# Nanobody design against a Paenibacillus BsuPI domain protein

The starting design was a 113-residue nanobody modelled against the strands and neighbouring loops of its target, an intracellular proteinase inhibitor BsuPI domain-containing protein from Paenibacillus. Every structure and binding outcome here came from prediction, with nothing measured.

Target sequence: MPKYTHANSANEGTFTPFLITDKEVVLTSVIAMHVSPGNRIILQMEVGWEKPMNWDMGEIEIVLRKDAPDGPVVYWTLESCFVSAHTIVEQVEIGENPVHVYYLSVLSSEHRAIIVGPYLLKCTVME

Starting nanobody: QVQLQESGGGLVQAGGSLRLSCAASGNISSNDPMGWYRQAPGKEREFVAAILSDGDADYADSVKGRFTISRDNAKNTVYLQMNSLKPEDTAVYYCASFNFDYWGQGTQVTVSS

Computed backbone of the complex, before any changes:
Amino acid sequence: MPKYTHANSANEGTFTPFLITDKEVVLTSVIAMHVSPGNRIILQMEVGWEKPMNWDMGEIEIVLRKDAPDGPVVYWTLESCFVSAHTIVEQVEIGENPVHVYYLSVLSSEHRAIIVGPYLLKCTVME
Amino acid sequence: QVQLQESGGGLVQAGGSLRLSCAASGNISSNDPMGWYRQAPGKEREFVAAILSDGDADYADSVKGRFTISRDNAKNTVYLQMNSLKPEDTAVYYCASFNFDYWGQGTQVTVSS
Repeated sequence: MPKYTHANSANEGTFTPFLITDKEVVLTSVIAMHVSPGNRIILQMEVGWEKPMNWDMGEIEIVLRKDAPDGPVVYWTLESCFVSAHTIVEQVEIGENPVHVYYLSVLSSEHRAIIVGPYLLKCTVME
Repeated sequence: QVQLQESGGGLVQAGGSLRLSCAASGNISSNDPMGWYRQAPGKEREFVAAILSDGDADYADSVKGRFTISRDNAKNTVYLQMNSLKPEDTAVYYCASFNFDYWGQGTQVTVSS
């Protein structure tokens, strides 16, 4: 049963689309509060992105980090697209402390991704 | 660039009270979660309290019932009211903004027995 939820998002059109590079960029973060040890924390991630014109295929790494923007990686995926994508992924974490912070970040080692939105990071604390 | 400035630390007798303030400047959103951590000499930095923009807050077990976190979004300022202070609360207290891991310089709190 959910006892707490927190989300941050940006809709398409609310920011200027930008090319990402091999340097990791934090898109947004969420804070999980009211956590008891052993509670499940469901982290939902969404990233709207597209391939740059000078590539035949887009490529993006999506990273979820715990407690600091350079903290431990708790989720990683490599995704591709031929034109554009709305990537939706999920991770389950186990709570240890009353508060945990999670950071959603992205990178593309060969500069094959433009962030266009929407993007979202949502946490749900389950009893 | 976000800058966080703590104030209000000092020396207080056990059982006393202090109120810490953290003023944020720069492009910090009033929607960003903010909080307090502390570090005693020779110990790891530990969580004290956190607060959302809507006022929802949580605390470390060691301070629940004694400390109250609050915020004034118009002033972009977060407060920590510390009551019933114990010598164990002696530490440098750091303000944090969680969106991009910004930290203040810290303010010393010393609780004498």

Numbering is sequential along each chain, not an antibody scheme, and residues are the nanobody's unless marked as the target's. Pro33 in CDR1 rested on target Ile31, and framework Phe47 on target Val99. In CDR2, Leu52 met target Tyr4 and Met33, while Asp56 and Asp58 lay against target Met33 and His34, each hydrogen bonding to the latter. In CDR3, Phe98 covered target Ile31 and Val101, and Asp101 touched target Pro69. Each mutant was made from, and compared with, the best design so far, called the incumbent.

1. Ala50Thr with Phe100Asn sharply decreased predicted affinity. Ala50 in CDR2 had grazed target Ile31, Met33 and Val99, and Phe100 in CDR3 had just reached target Val26. The mutant could not be placed reliably. Both swaps put polar groups near nonpolar side chains, a possible cost, but their effects were not separated.

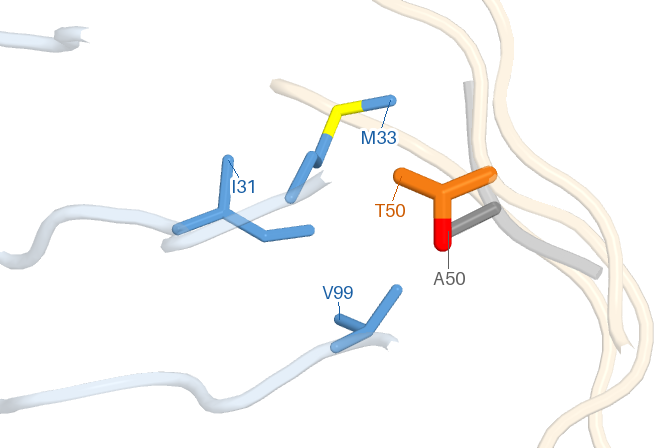
Ala50Thr near target Ile31, Met33 and Val99, with the old side chain gray, the new one orange and target residues blue. Throughout, dashed lines are the polar contacts of just the one model drawn; only those that persist from model to model count as bonds in the text.

2. Asp58Ser increased predicted affinity. The aspartate had leaned on target Met33 and His34 and hydrogen bonded to the latter's backbone, whereas serine kept only the methionine contact. Lost contacts do not explain a gain, although a small, neutral side chain may have been easier to bury than a carboxylate. This mutant became the incumbent.

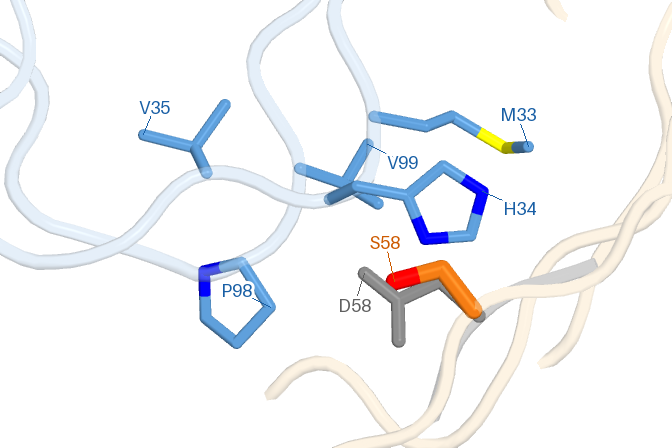
Asp58Ser with target Met33, His34, Pro98 and Val99.

3. Phe98Leu was computed to be strongly unfavorable. The ring had lain across target Ile31 and Val101, with a backbone hydrogen bond joining the residue to target Tyr103. With leucine, no convincing binding mode emerged. Hydrophobicity alone was apparently insufficient, perhaps because leucine lacks the ring's broad, flat face.

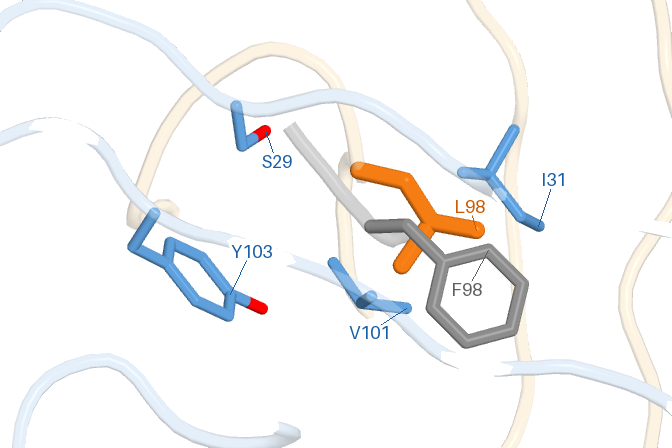
Phe98Leu beside target Ser29, Ile31, Val101 and Tyr103.

4. Phe98Arg caused a large decrease in predicted affinity and left the nanobody's position uncertain. Arginine is long enough to span the space of a phenyl ring, but its charged tip was probably a poor partner for target Ile31 and Val101, which cannot replace the water it would shed.

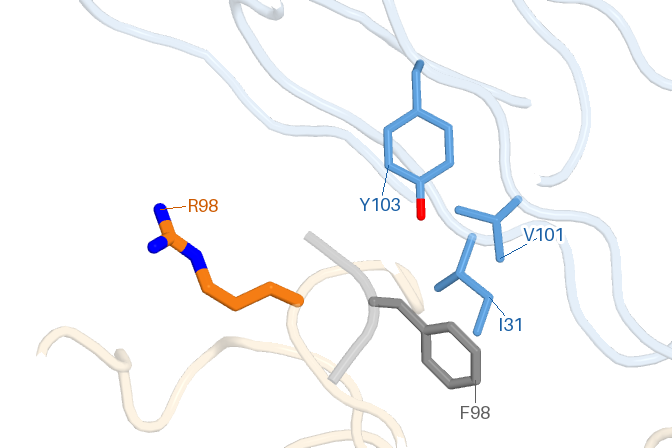
Phe98Arg laid onto the earlier design's pose, with target Ile31, Val101 and Tyr103.

5. With Ala57Asp, predicted affinity decreased. This CDR2 position only brushed target Met33 and His34, both before and after the swap, so the contacts offered no explanation. One possibility was that a further negative charge directly beside Asp56 unsettled the loop.

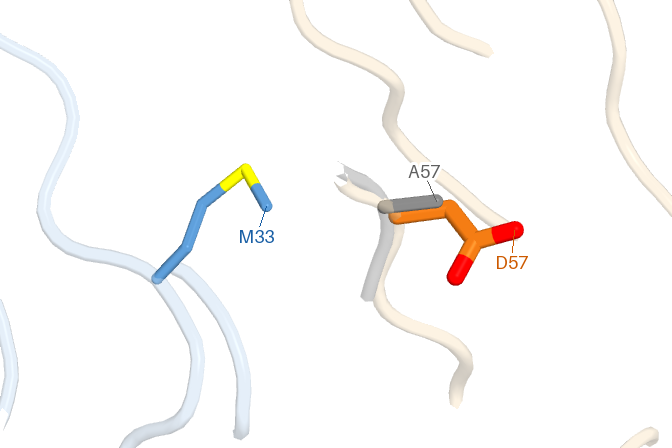
Ala57Asp next to target Met33.

6. Asp101Ile was computed to be highly unfavorable. Isoleucine touched target Pro69 and Tyr103, as the incumbent's aspartate had, but nearby Asn99 lost its backbone hydrogen bond with target Ser29. Isoleucine branches right next to the main chain, and that constraint may have shifted CDR3 against the target strand.

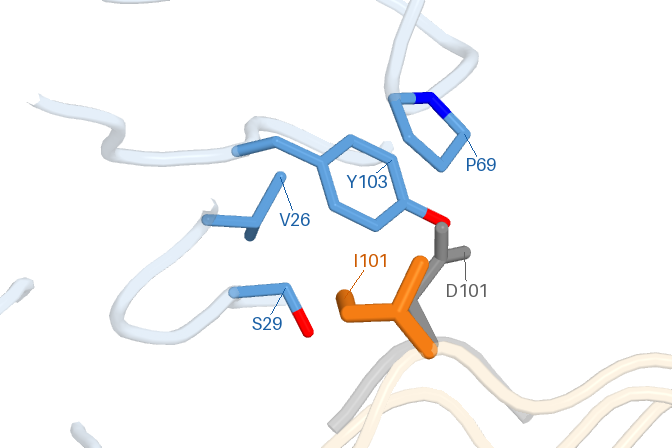
Asp101Ile with target Val26, Ser29, Pro69 and Tyr103, the old binder laid onto the new pose.

7. Together, Pro33Val, Asp56Asn and Phe98Leu greatly decreased predicted affinity. Pro33 and Phe98 had shared target Ile31, and Asp56 had hydrogen bonded to target His34. No dependable complex was found for the mutant. Phe98Leu had already been damaging alone, so little could be learned about the other two swaps.

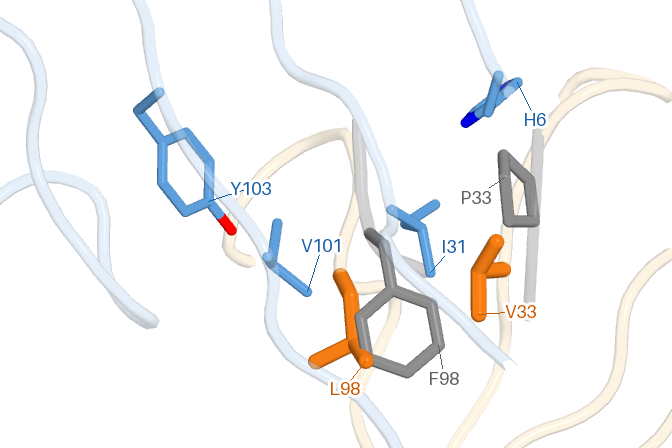
Phe98Leu and Pro33Val with target His6, Ile31, Val101 and Tyr103.

8. Ser58His decreased predicted affinity steeply. Serine had fitted against target Met33, but with histidine the nanobody had no well-defined placement. An imidazole ring needs much more room than a hydroxyl, and this part of the interface may have been too tight for it.

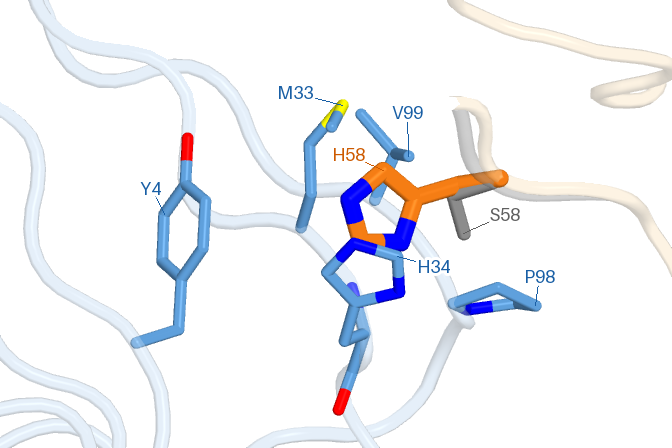
Ser58His laid onto the earlier design's pose, near target Met33, His34, Pro98 and Val99.

9. Ala57Glu was computed to be very unfavorable. Alanine had made only glancing contact with target Met33 and His34, yet the mutant could not be positioned with confidence. Both acidic swaps here had now lost ground, suggesting that added charge or bulk was unwelcome even at a marginal contact.

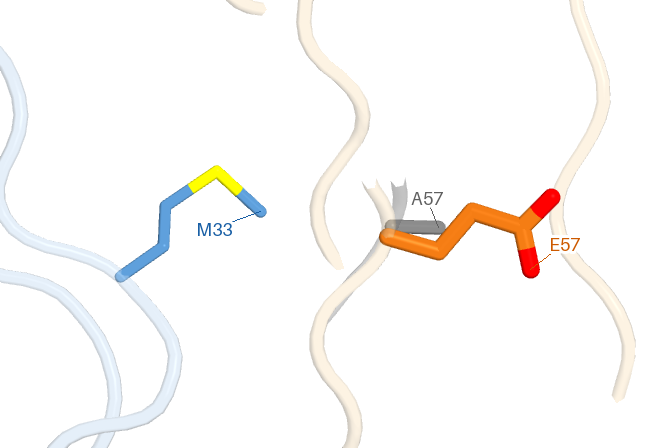
Ala57Glu next to target Met33.

10. After Asp101Lys, predicted affinity decreased markedly. Aspartate had sat against target Pro69 and Tyr103, while lysine yielded no trustworthy arrangement. Target Asp67 lay in the same loop as that proline, but a positive charge evidently drew no net benefit from it. The cause of the loss remained unclear.

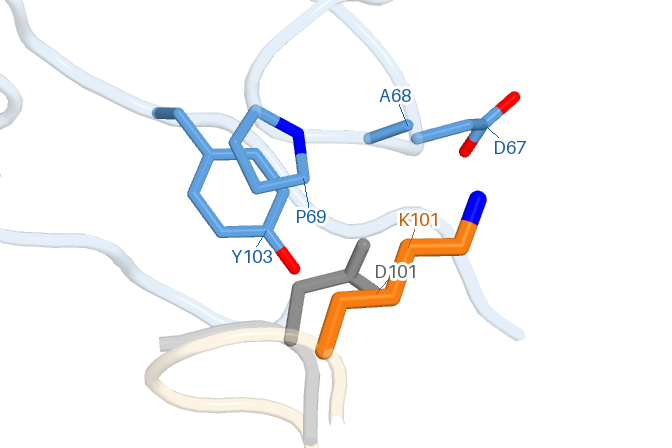
Asp101Lys with target Asp67, Ala68, Pro69 and Tyr103.

11. The combination of Leu52Gln, Asp56Thr and Phe98Tyr was computed to be strongly unfavorable, and its binding geometry was unresolved. Leu52 had touched target Met33, Asp56 had bonded to target His34, and Phe98 had covered target Ile31 and Val101. Adding polarity to hydrophobic contacts could have hurt, as could replacing the aspartate, but no single swap could be blamed.

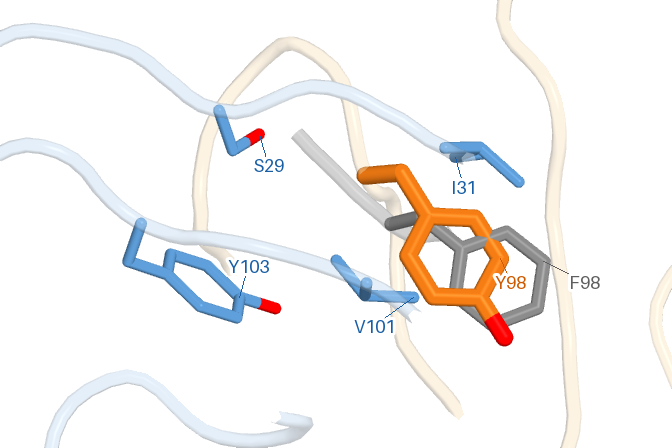
Phe98Tyr beside target Ser29, Ile31, Val101 and Tyr103.

12. Phe98Val greatly decreased predicted affinity, leaving no credible model of the complex. Valine is nonpolar but short, and probably could not bridge target Ile31 and Val101 as the ring had. Along with the leucine and arginine results, this pointed to a need for both size and a nonpolar face.

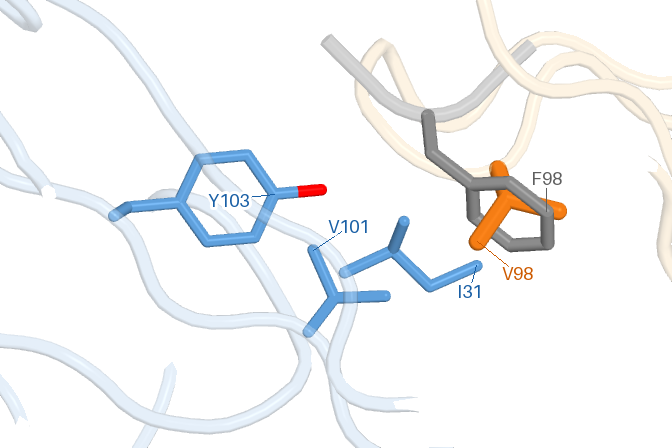
Phe98Val with target Ile31, Val101 and Tyr103.

13. Phe98Tyr, Asn99Leu and Asp101Leu, all in CDR3, were jointly computed to be highly unfavorable. Asn99 had hydrogen bonded to target Asn8 and Ser29, which a leucine side chain cannot do. The other swaps altered the ring over target Ile31 and Val101 and the contact with target Pro69. The mutant had no reliable placement, and the individual effects were unknown.

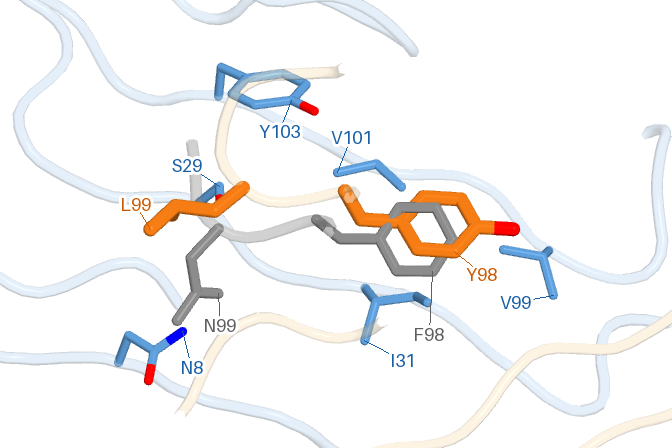
Phe98Tyr and Asn99Leu with target Asn8, Ser29, Ile31, Val101 and Tyr103.

14. Asp101Leu alone increased predicted affinity. Where aspartate had met target Pro69 and Tyr103, leucine lay on target Ala68 and Pro69. These nonpolar loop residues plausibly suited a hydrophobic partner, and leucine, unlike isoleucine, supplied one without branching beside the backbone. The swap was carried forward with Ser58, and it implied that the previous mutant's loss involved position 98, 99 or both.

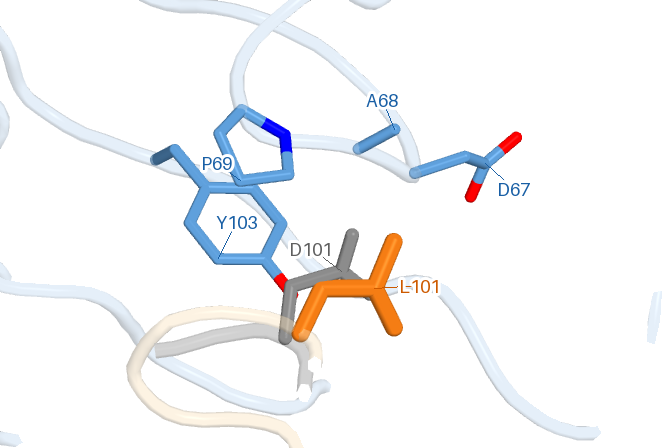
Asp101Leu with target Asp67, Ala68, Pro69 and Tyr103.

15. With Phe98Leu, Asn99Asp and Phe100Leu, predicted affinity decreased sharply. In the incumbent, Phe98 covered target Ile31 and Val101, Asn99 bonded to target Ser29, and Phe100 rested on target Val26. The mutant's contacts could not be established. Losing the ring at 98 may have been enough, given its earlier effect alone.

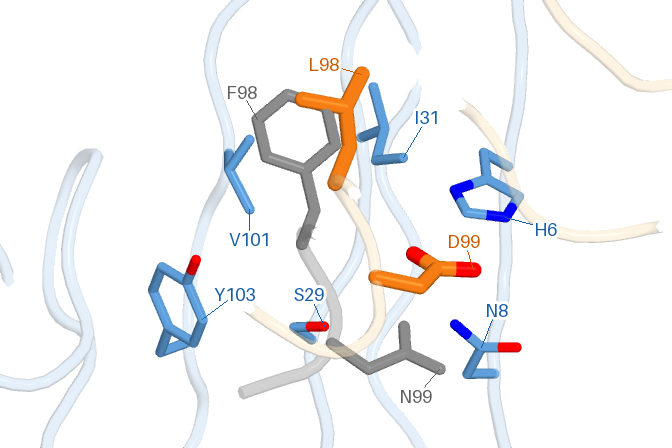
Phe98Leu and Asn99Asp with target His6, Asn8, Ser29, Ile31 and Val101.

16. Ser58Tyr was computed to be very unfavorable. Serine's compact contact with target Met33 gave way to an uncertain pose. Tyrosine also carries a hydroxyl, but at the far end of a large ring, so the result fitted the same crowding explanation as histidine.

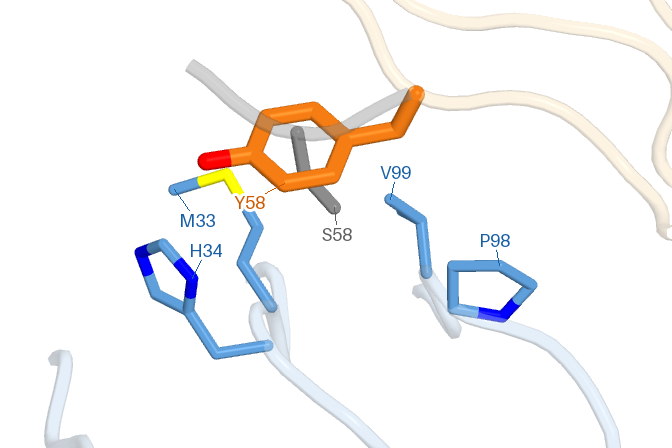
Ser58Tyr near target Met33, His34, Pro98 and Val99.

17. Ile28Leu, Asn99Phe and Leu101Tyr together increased predicted affinity. Phe99 gave up asparagine's hydrogen bonds to target Ser29 and instead spread over target His6, Ser29, Val30, Ile31 and Val101. Tyr101 stayed on target Ala68 and Pro69, and position 28 in CDR1 had no lasting contact in either form. Elsewhere, Leu52 gained target Ile31 and Phe98 gained target Val99, while Asp56 drew away from target Met33. Broader coverage of the strands was a plausible reason for the gain, although no swap was tested separately. All three passed into the incumbent.

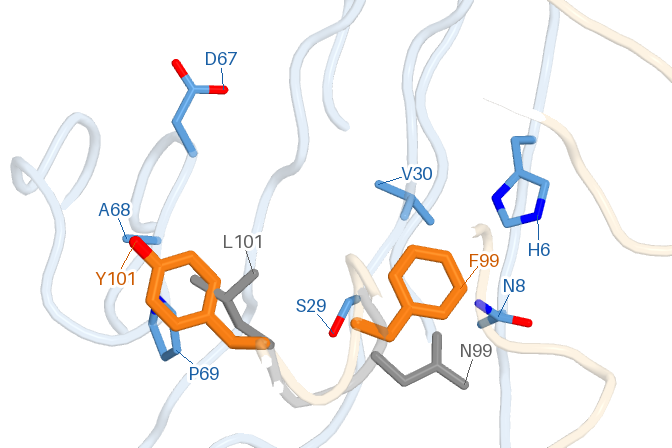
Asn99Phe and Leu101Tyr with target His6, Ser29, Val30, Ala68 and Pro69.

18. Leu52Ile, Ser58Lys and Phe99Ile produced a large decrease in predicted affinity, with no clear binding mode. Leu52 had touched target Ile31 and Met33, Ser58 had by now acquired a hydrogen bond to the backbone of target His34, and Phe99 had lain across the strands. Crowding at 58, loss of the ring at 99 and altered branching at 52 were all possible causes.

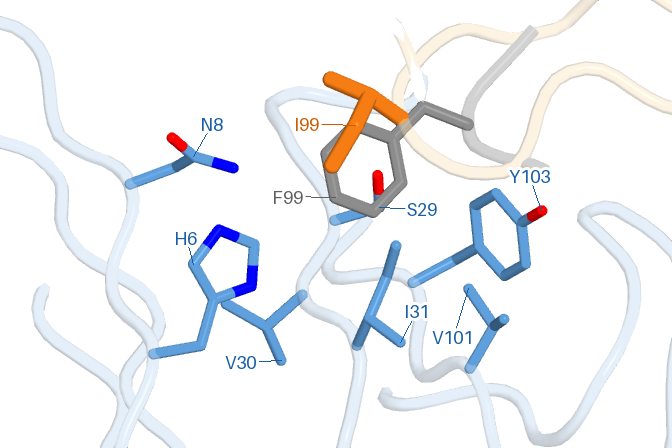
Phe99Ile with target His6, Ser29, Val30, Ile31 and Val101.

19. Ser29Asp with Ser30Ile was computed to be favorable, and both swaps were kept. Neither CDR1 position touched the target consistently, before or after, so the contacts did not account for the gain. An indirect effect on the loop's shape was conceivable.

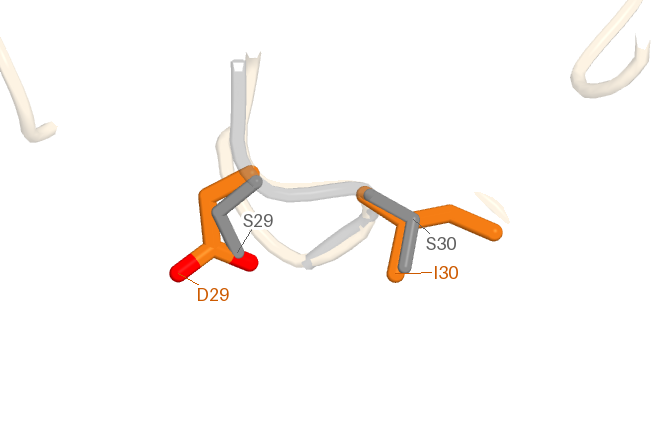
Ser29Asp and Ser30Ile, with no target residue close enough to be drawn.

Mutant 19 was the best design overall. It carried Ile28Leu, Ser29Asp, Ser30Ile, Asp58Ser, Asn99Phe and Asp101Tyr, had a confidently modelled interface, and showed a large increase in predicted affinity over the start.

Final nanobody: QVQLQESGGGLVQAGGSLRLSCAASGNLDINDPMGWYRQAPGKEREFVAAILSDGDASYADSVKGRFTISRDNAKNTVYLQMNSLKPEDTAVYYCASFFFYYWGQGTQVTVSS

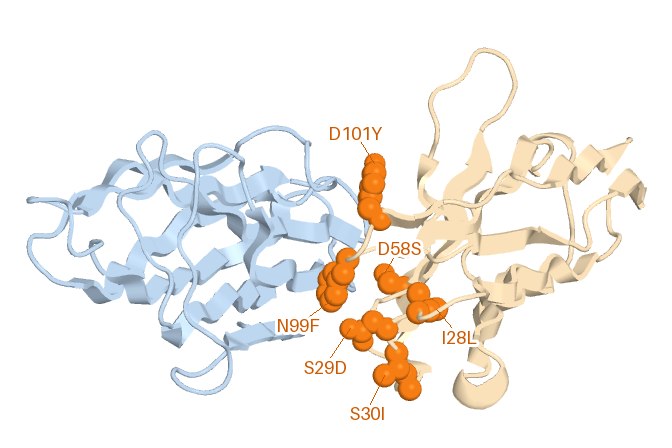
The whole final complex, with the target pale blue, the nanobody pale orange and side chains that differ from the start as orange spheres.

Against this target, the predictions favored broad hydrophobic coverage of the strands. Phe98 and Phe99 formed the core over target Ile31 and Val101, supported by Pro33 on target Ile31, Leu52 on target Ile31 and Met33, and Phe47 on target Pro98 and Val99. Phenylalanine was best supported at 98, where every replacement lost heavily, although tyrosine was tried only alongside other swaps. The evidence for it at 99 came from combined swaps alone.

Around that core, the predictions favored leucine or tyrosine at 101, against target Ala68 and Pro69, and compact polar residues near target His34. There Asp56 kept its hydrogen bond, while small, neutral Ser58 ended up bonded to the backbones of target His34 and Pro98. The changes to avoid, by the same predictions, were smaller or charged side chains at 98, bulky ones at 58, acidic ones at 57, and isoleucine or lysine at 101.